Biochemist: How does a binder grip a surface of strands where a small hydrophobic patch lies beside many acidic side chains? The target is a head GIN domain-containing protein from Robertkochia, possibly just one domain of it.

Target sequence: MKNFMLAGIALLSLNLGHAQWWGGEKVKGNGEMTSKTVSTEPYDKVSVAGSFQVFLTEGSEGMISIDAESNLIPHIEVEAKNGKLKIGTEDGYDLRPSSGKKITIRVPVEELSEVSLAGSGDLVSETVLKGDHVEFNLAGSGDMSIKTDAKKVAANLAGSGDINLEGAAEWLDCNIAGSGDIDAYNLKAMDVEANIAGSGDVMVTCNGQLNANIVGSGDVIYQGEPSKEKSSSLGSGDIKKRTR

Starting nanobody: QVQLVETGGGLVQTGGSLRLSCKASGRTSSIKSMGWFRQAPGKERDFVAKILVSHGITTYADSVKGRFTISRDNASNMVYLLMNNLKPEDTAVYYCAASKKLFLSGFREELYAYWGQGTQVTVSS

Here is the predicted structure of the unmutated complex.
Amino acid sequence: MKNFMLAGIALLSLNLGHAQWWGGEKVKGNGEMTSKTVSTEPYDKVSVAGSFQVFLTEGSEGMISIDAESNLIPHIEVEAKNGKLKIGTEDGYDLRPSSGKKITIRVPVEELSEVSLAGSGDLVSETVLKGDHVEFNLAGSGDMSIKTDAKKVAANLAGSGDINLEGAAEWLDCNIAGSGDIDAYNLKAMDVEANIAGSGDVMVTCNGQLNANIVGSGDVIYQGEPSKEKSSSLGSGDIKKRTR
Amino acid sequence: QVQLVETGGGLVQTGGSLRLSCKASGRTSSIKSMGWFRQAPGKERDFVAKILVSHGITTYADSVKGRFTISRDNASNMVYLLMNNLKPEDTAVYYCAASKKLFLSGFREELYAYWGQGTQVTVSS
């Protein structure tokens, strides 16, 4: 019996029943863009919560750059503790940038083991993310687009956002709970495990063993020449080879 | 729904320049990427350039690097393609395209949900 997680669905139903606006004080941007640099301790894990535009850049860890409207910046929290960099909004505030303005955060990275994004923001890697095992976690409606080269890559998606992966891995583990997609066609992988609960799709390149499991209507679509395929589907979802 | 309308095509001599414009209208807040494709007579439609809307990261086909520049005006929902040092092989119908997906590479047409009608660019010898 697999220890498959159901936590996302249960949390959604309970919280939606009580949710008014998660409204702290709304702070509208003042139109005046400025920059701030925050010094932090080193980190091998990055966690971002909020509607931010995040760049993971090449460089030495610990100098985080924030570009935002000047009245929003005091409410953006950046802290590294126990190897984990956390970026979010101060409790009690709901930041509303002016039309056409964004909150942009640049995070220099060396080696990483984990990148997590919660909410509706977007995260891109400008550099190739390296490590033995690198995990990418997305919760909500935001997006990740990642270049990575690691022995094991895990992508975990809860919600309606999307994860895009490119590069190389020996093992790729893709997990969806919801309607978002994991597009890893440009990630050269040997062994692939893909698990879908819901209607989201997993797209992969696989040249070793492919293990695909679906509950719902989402599809696993693969390219490459898997040496072995093991699949199961409960619902209307398919495991199928990509047609050109 | 999103509509894309291209302008700025025309006839230009080899070595000349043109600037294409693409105006996006409708529900544009969901757009994550915008770009340009082109289709020469008798050929498949090819990727030219794209820009990530929020991050500003640009990607170019090798055949146009150094000659073409994609840019975006966030306030007006306009995307531009400045084409310098044009060559006869740049002759094509140029299409604006938009995607709700965030991606760094991958020149696949299926990533783009919205397409313009195209504008003709002709480069004479």

Structural biologist: It must make up for the water it strips from polar groups. Every structure and outcome here is computed, with binding judged from predicted interfaces rather than measured. Numbering runs sequentially along each chain, and each round starts from the parent, the best design so far.

Biochemist: What does p.His55Val in the binder's CDR2 do?

Structural biologist: It ranks far lower. The histidine rests against target Gln53, Phe55, Asp122 and Val124 and hydrogen-bonds to the Val54 backbone. Valine yields no reliable pose, perhaps because it is too small to span that patch.

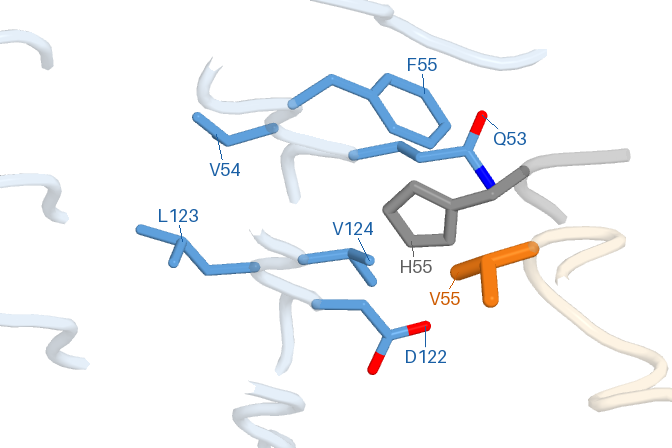
Replacement p.His55Val, with the old side chain gray, the new one orange, and target residues including Gln53, Phe55 and Val124 blue. Here and below, any dashes link polar atoms that lie close in one sampled model; the discussion ignores those that don't recur across predictions.

Biochemist: And p.Leu111Pro in CDR3?

Structural biologist: Predicted affinity falls. The leucine only grazes target Asp183, so contacts hardly explain why the variant lacks a dependable pose. Proline may distort the loop.

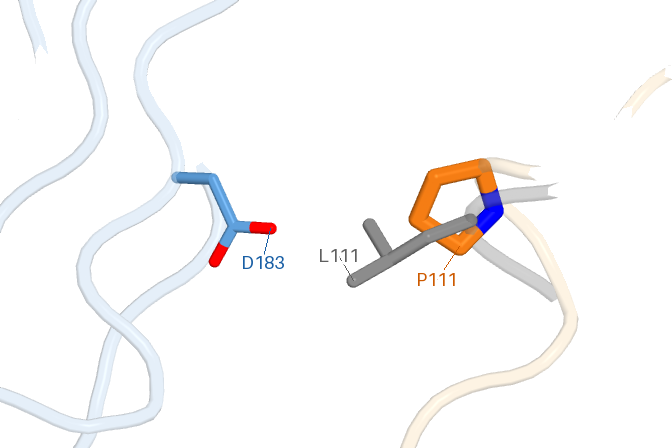
Replacement p.Leu111Pro with target Asp183.

Biochemist: What about p.His55Phe with p.Leu104Arg in CDR3?

Structural biologist: The pair greatly outperforms the parent in silico and is carried forward. Phenylalanine gives up histidine's hydrogen bond but covers the same patch and reaches target Leu123. Like the old leucine, arginine lies against target Ser145 and Lys147, despite the lysine's like charge. It trades a backbone hydrogen bond to target Ser145 for one to Asn164, bonds to the Ser125 backbone and touches Glu166. This round cannot separate the replacements' contributions.

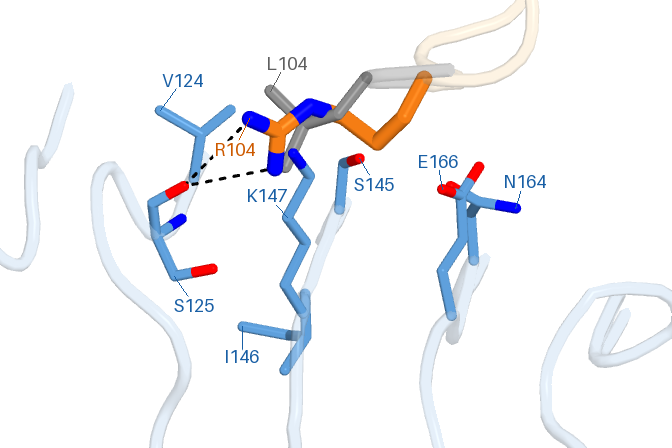
Replacement p.Leu104Arg with target Ser125, Ser145, Lys147, Asn164 and Glu166.

Biochemist: How does p.Lys32Ser in CDR1 fare with p.Phe55Ile?

Structural biologist: The modelled interaction gets much weaker, and no convincing pose emerges. Serine cannot reproduce the lysine's salt bridges to target Asp122 and Asp143, and isoleucine has no ring to lay across the hydrophobic patch. Either loss could be responsible.

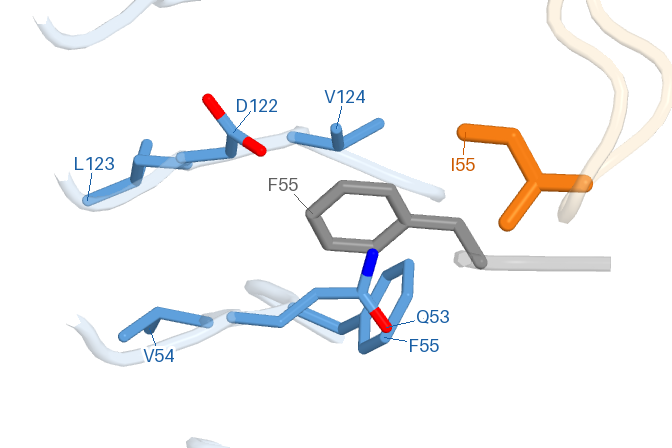
Replacement p.Phe55Ile with target Gln53, Phe55, Asp122 and Val124.

Biochemist: What follows from p.Phe103Gln in CDR3?

Structural biologist: Predicted affinity rises, making this the new parent. The phenylalanine merely brushes target Ser145 and Asn164, whereas glutamine settles against Asn164 and hydrogen-bonds to it, though binder Arg104 loses its own bond there. An amide, able to donate and accept hydrogen bonds, probably suits this polar spot better.

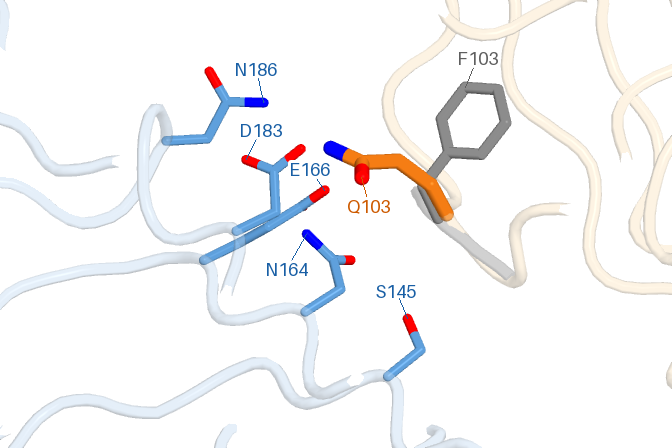
Replacement p.Phe103Gln with target Ser145, Asn164 and Asp183.

Biochemist: And p.Ile57Tyr in CDR2 with p.Arg108Tyr in CDR3?

Structural biologist: That design ranks far lower. Binder Tyr57 keeps isoleucine's contact with target Val124, adding Phe55 and a hydrogen bond to Glu126. But binder Tyr108 offers target Asp183 a hydrogen bond in place of a salt bridge, and binder Glu110 loses its bridge to target Arg242. The lost charge pairs may outweigh the added contacts.

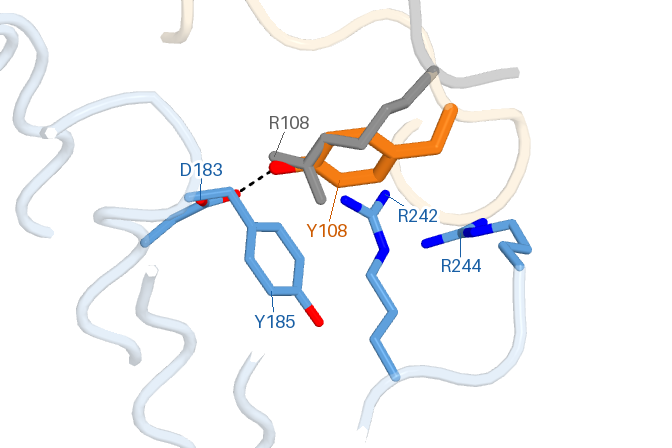
Replacement p.Arg108Tyr with target Asp183, Tyr185, Arg242 and Arg244.

Biochemist: What about p.Lys101Gly and p.Leu102Pro, both in CDR3?

Structural biologist: Together they are expected to reduce affinity sharply, and the binder cannot be placed reliably. In the parent, the lysine pairs with target Asp162 and Asp181, while the leucine nestles among Asp122, Val124, Asp143 and Ser145. Besides removing those side chains, glycine and proline may reshape the loop.

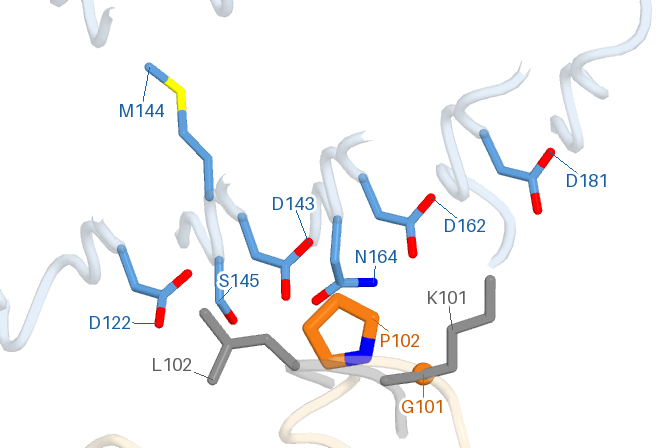
Replacements p.Lys101Gly and p.Leu102Pro with target Asp122, Asp143, Asp162 and Asp181.

Biochemist: How do p.Ser54Pro in CDR2 and p.Ser105Lys in CDR3 do?

Structural biologist: They underperform by a wide margin in silico. Binder position 54 shifts its contact from target Lys102 to Gln53. The new lysine touches target Glu166 without forming a salt bridge, and serine's hydrogen bonds to Glu166 and Asn186 disappear. That loss, or proline's rigidity, could explain it.

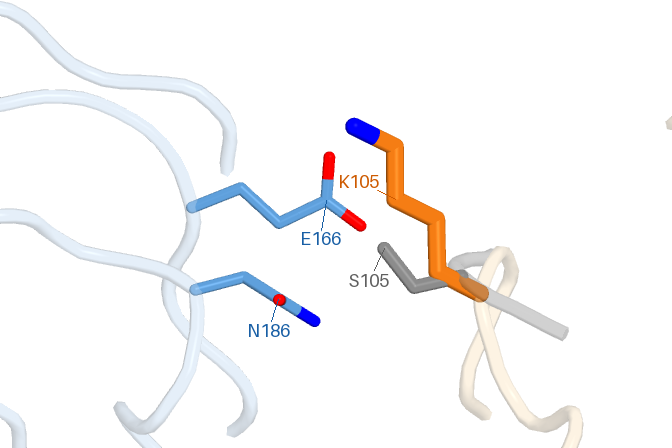
Replacement p.Ser105Lys with target Glu166 and Asn186.

Biochemist: What does p.Arg104Asn do?

Structural biologist: The modelled interaction gets weaker. In this parent, arginine hydrogen-bonds to the backbones of target Ser125 and Ser145. Asparagine still bonds to Ser145 and touches Lys147 but misses Ser125, suggesting that reach matters. Binder Ile57 and Ser105 also lose their holds on target Val124 and Asn186, respectively.

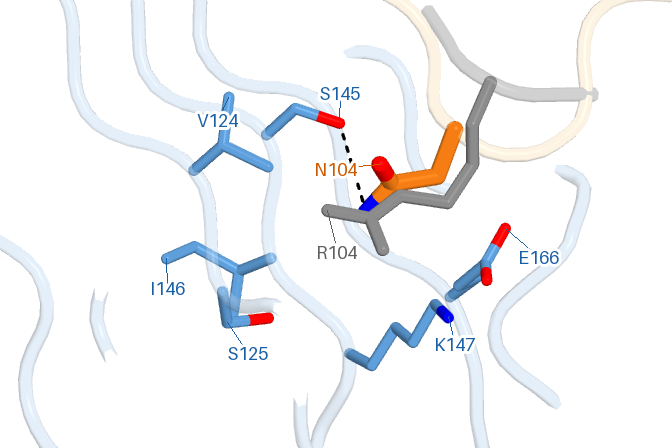
Replacement p.Arg104Asn with target Ser125, Ser145 and Lys147.

Biochemist: And p.Arg104Leu with p.Ser105Gly?

Structural biologist: This ranks lower. The binder's backbone still bonds to target Ser145 and Glu166, but neither new residue has a side chain that can hydrogen-bond. The links to target Ser125 and Asn186 vanish, which plausibly accounts for the drop.

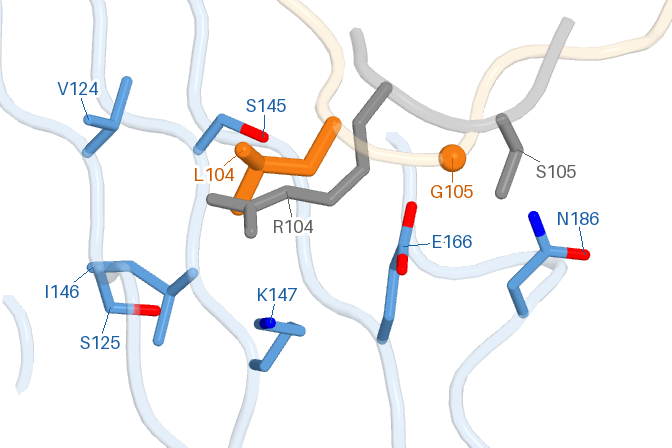
Replacements p.Arg104Leu and p.Ser105Gly with target Ser125, Ser145, Glu166 and Asn186.

Biochemist: What happens with p.Ser54Asn and p.Phe55Ile?

Structural biologist: Predicted affinity falls steeply. Where serine leans on target Lys102, asparagine only skims it and Gln53. Isoleucine retains target Phe55 and Val124 but loses Gln53 and Asp122. Poorer coverage is a likely cause, though neither replacement is tested alone.

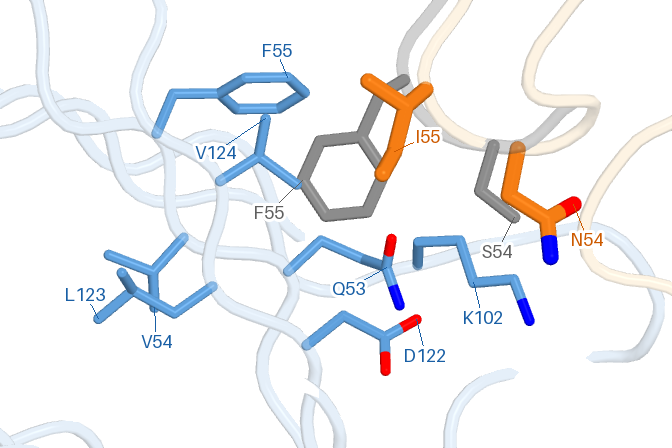
Replacements p.Ser54Asn and p.Phe55Ile with target Gln53, Phe55, Lys102 and Asp122.

Biochemist: How about p.Leu102Tyr?

Structural biologist: It ranks far below the parent. Tyrosine gains a hydrogen bond to target Asp122 but gives up leucine's contact with Val124, and binder Gln103 no longer sits snugly against target Asn164. The site seems to prefer a smaller, aliphatic side chain.

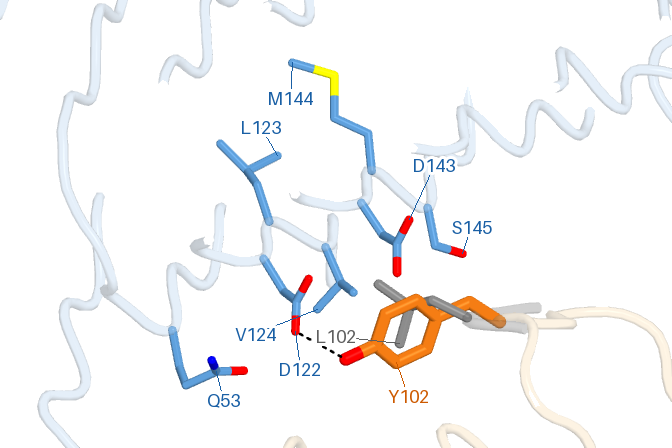
Replacement p.Leu102Tyr with target Asp122, Val124, Asp143 and Ser145.

Biochemist: And p.Phe55Leu?

Structural biologist: The modelled interaction gets much weaker. Leucine still meets target Gln53, Phe55 and Val124 but no longer Asp122, and binder Leu102 slips off target Val124. Hydrophobicity alone appears insufficient without the ring's breadth.

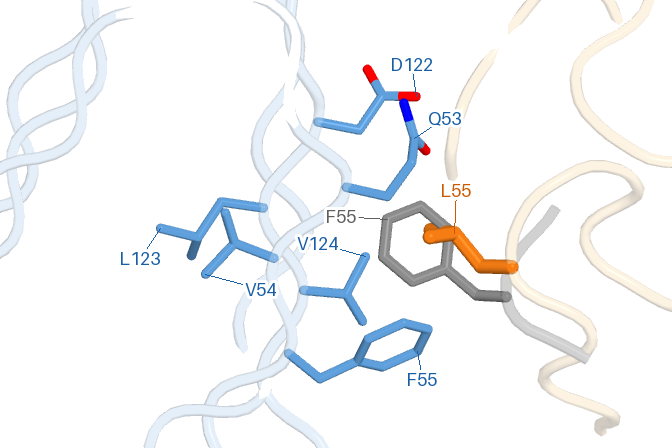
Replacement p.Phe55Leu with target Gln53, Phe55, Asp122 and Val124.

Biochemist: What comes of p.Ser54Asp with p.Arg104Met?

Structural biologist: The pair is expected to reduce affinity greatly. Aspartate turns serine's contact with target Lys102 into a salt bridge, but sits near the similarly negative Asp122. Methionine lies along target Ser145 and Lys147 without arginine's hydrogen bonds. Repulsion and lost bonding may both contribute.

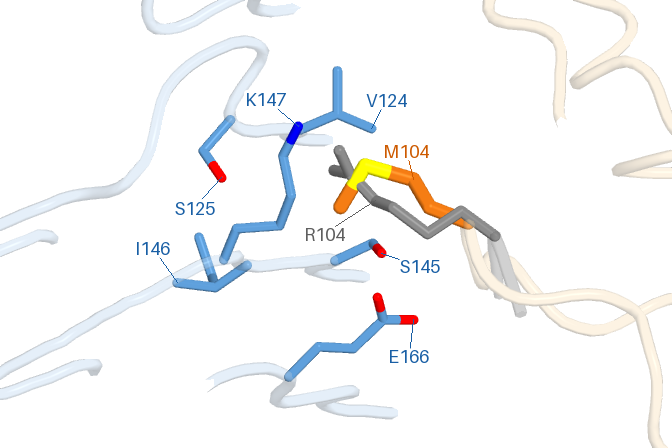
Replacement p.Arg104Met with target Ser125, Ser145 and Lys147.

Biochemist: What does p.Phe55Ala do?

Structural biologist: It underperforms severely in silico, with no trustworthy pose. A methyl group presumably cannot replace the ring's contacts with target Gln53, Phe55, Asp122 and Val124.

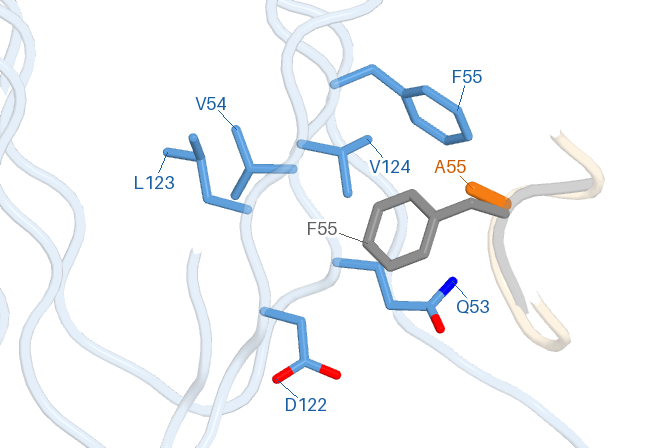
Replacement p.Phe55Ala laid onto the parent's pose, with target Gln53, Phe55, Asp122 and Val124.

Biochemist: Which design ranks highest overall?

Structural biologist: The one carrying p.His55Phe, p.Phe103Gln and p.Leu104Arg. It ranks far above the start, and its interface is predicted with confidence.

Final sequence: QVQLVETGGGLVQTGGSLRLSCKASGRTSSIKSMGWFRQAPGKERDFVAKILVSFGITTYADSVKGRFTISRDNASNMVYLLMNNLKPEDTAVYYCAASKKLQRSGFREELYAYWGQGTQVTVSS

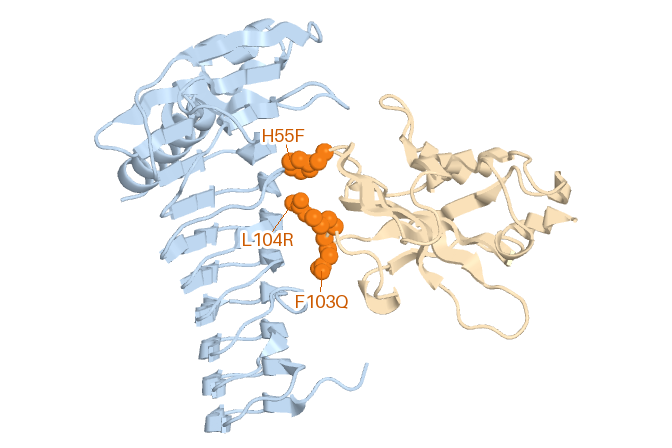
The final complex, with the target pale blue, the binder pale orange and the side chains that differ from the start as orange spheres.

Biochemist: So what does this target want from a binder?

Structural biologist: The predictions favor close-fitting hydrophobic groups bordered by polar ones. Single replacements support phenylalanine at binder position 55, over target Phe55 and Val124, and leucine at 102, beside that valine. They also support glutamine at binder position 103, facing target Asn164, and a long hydrogen-bond donor, arginine, at 104, reaching the target's backbone.

Paired replacements suggest, less directly, keeping binder Lys32, Lys101 and Arg108 opposite the target's aspartates, with small, polar serines at binder positions 54 and 105. The predictions disfavor aliphatic side chains at 55, tyrosine at 102, the loop prolines tried here, and giving up salt bridges or snug packing for an extra hydrogen bond.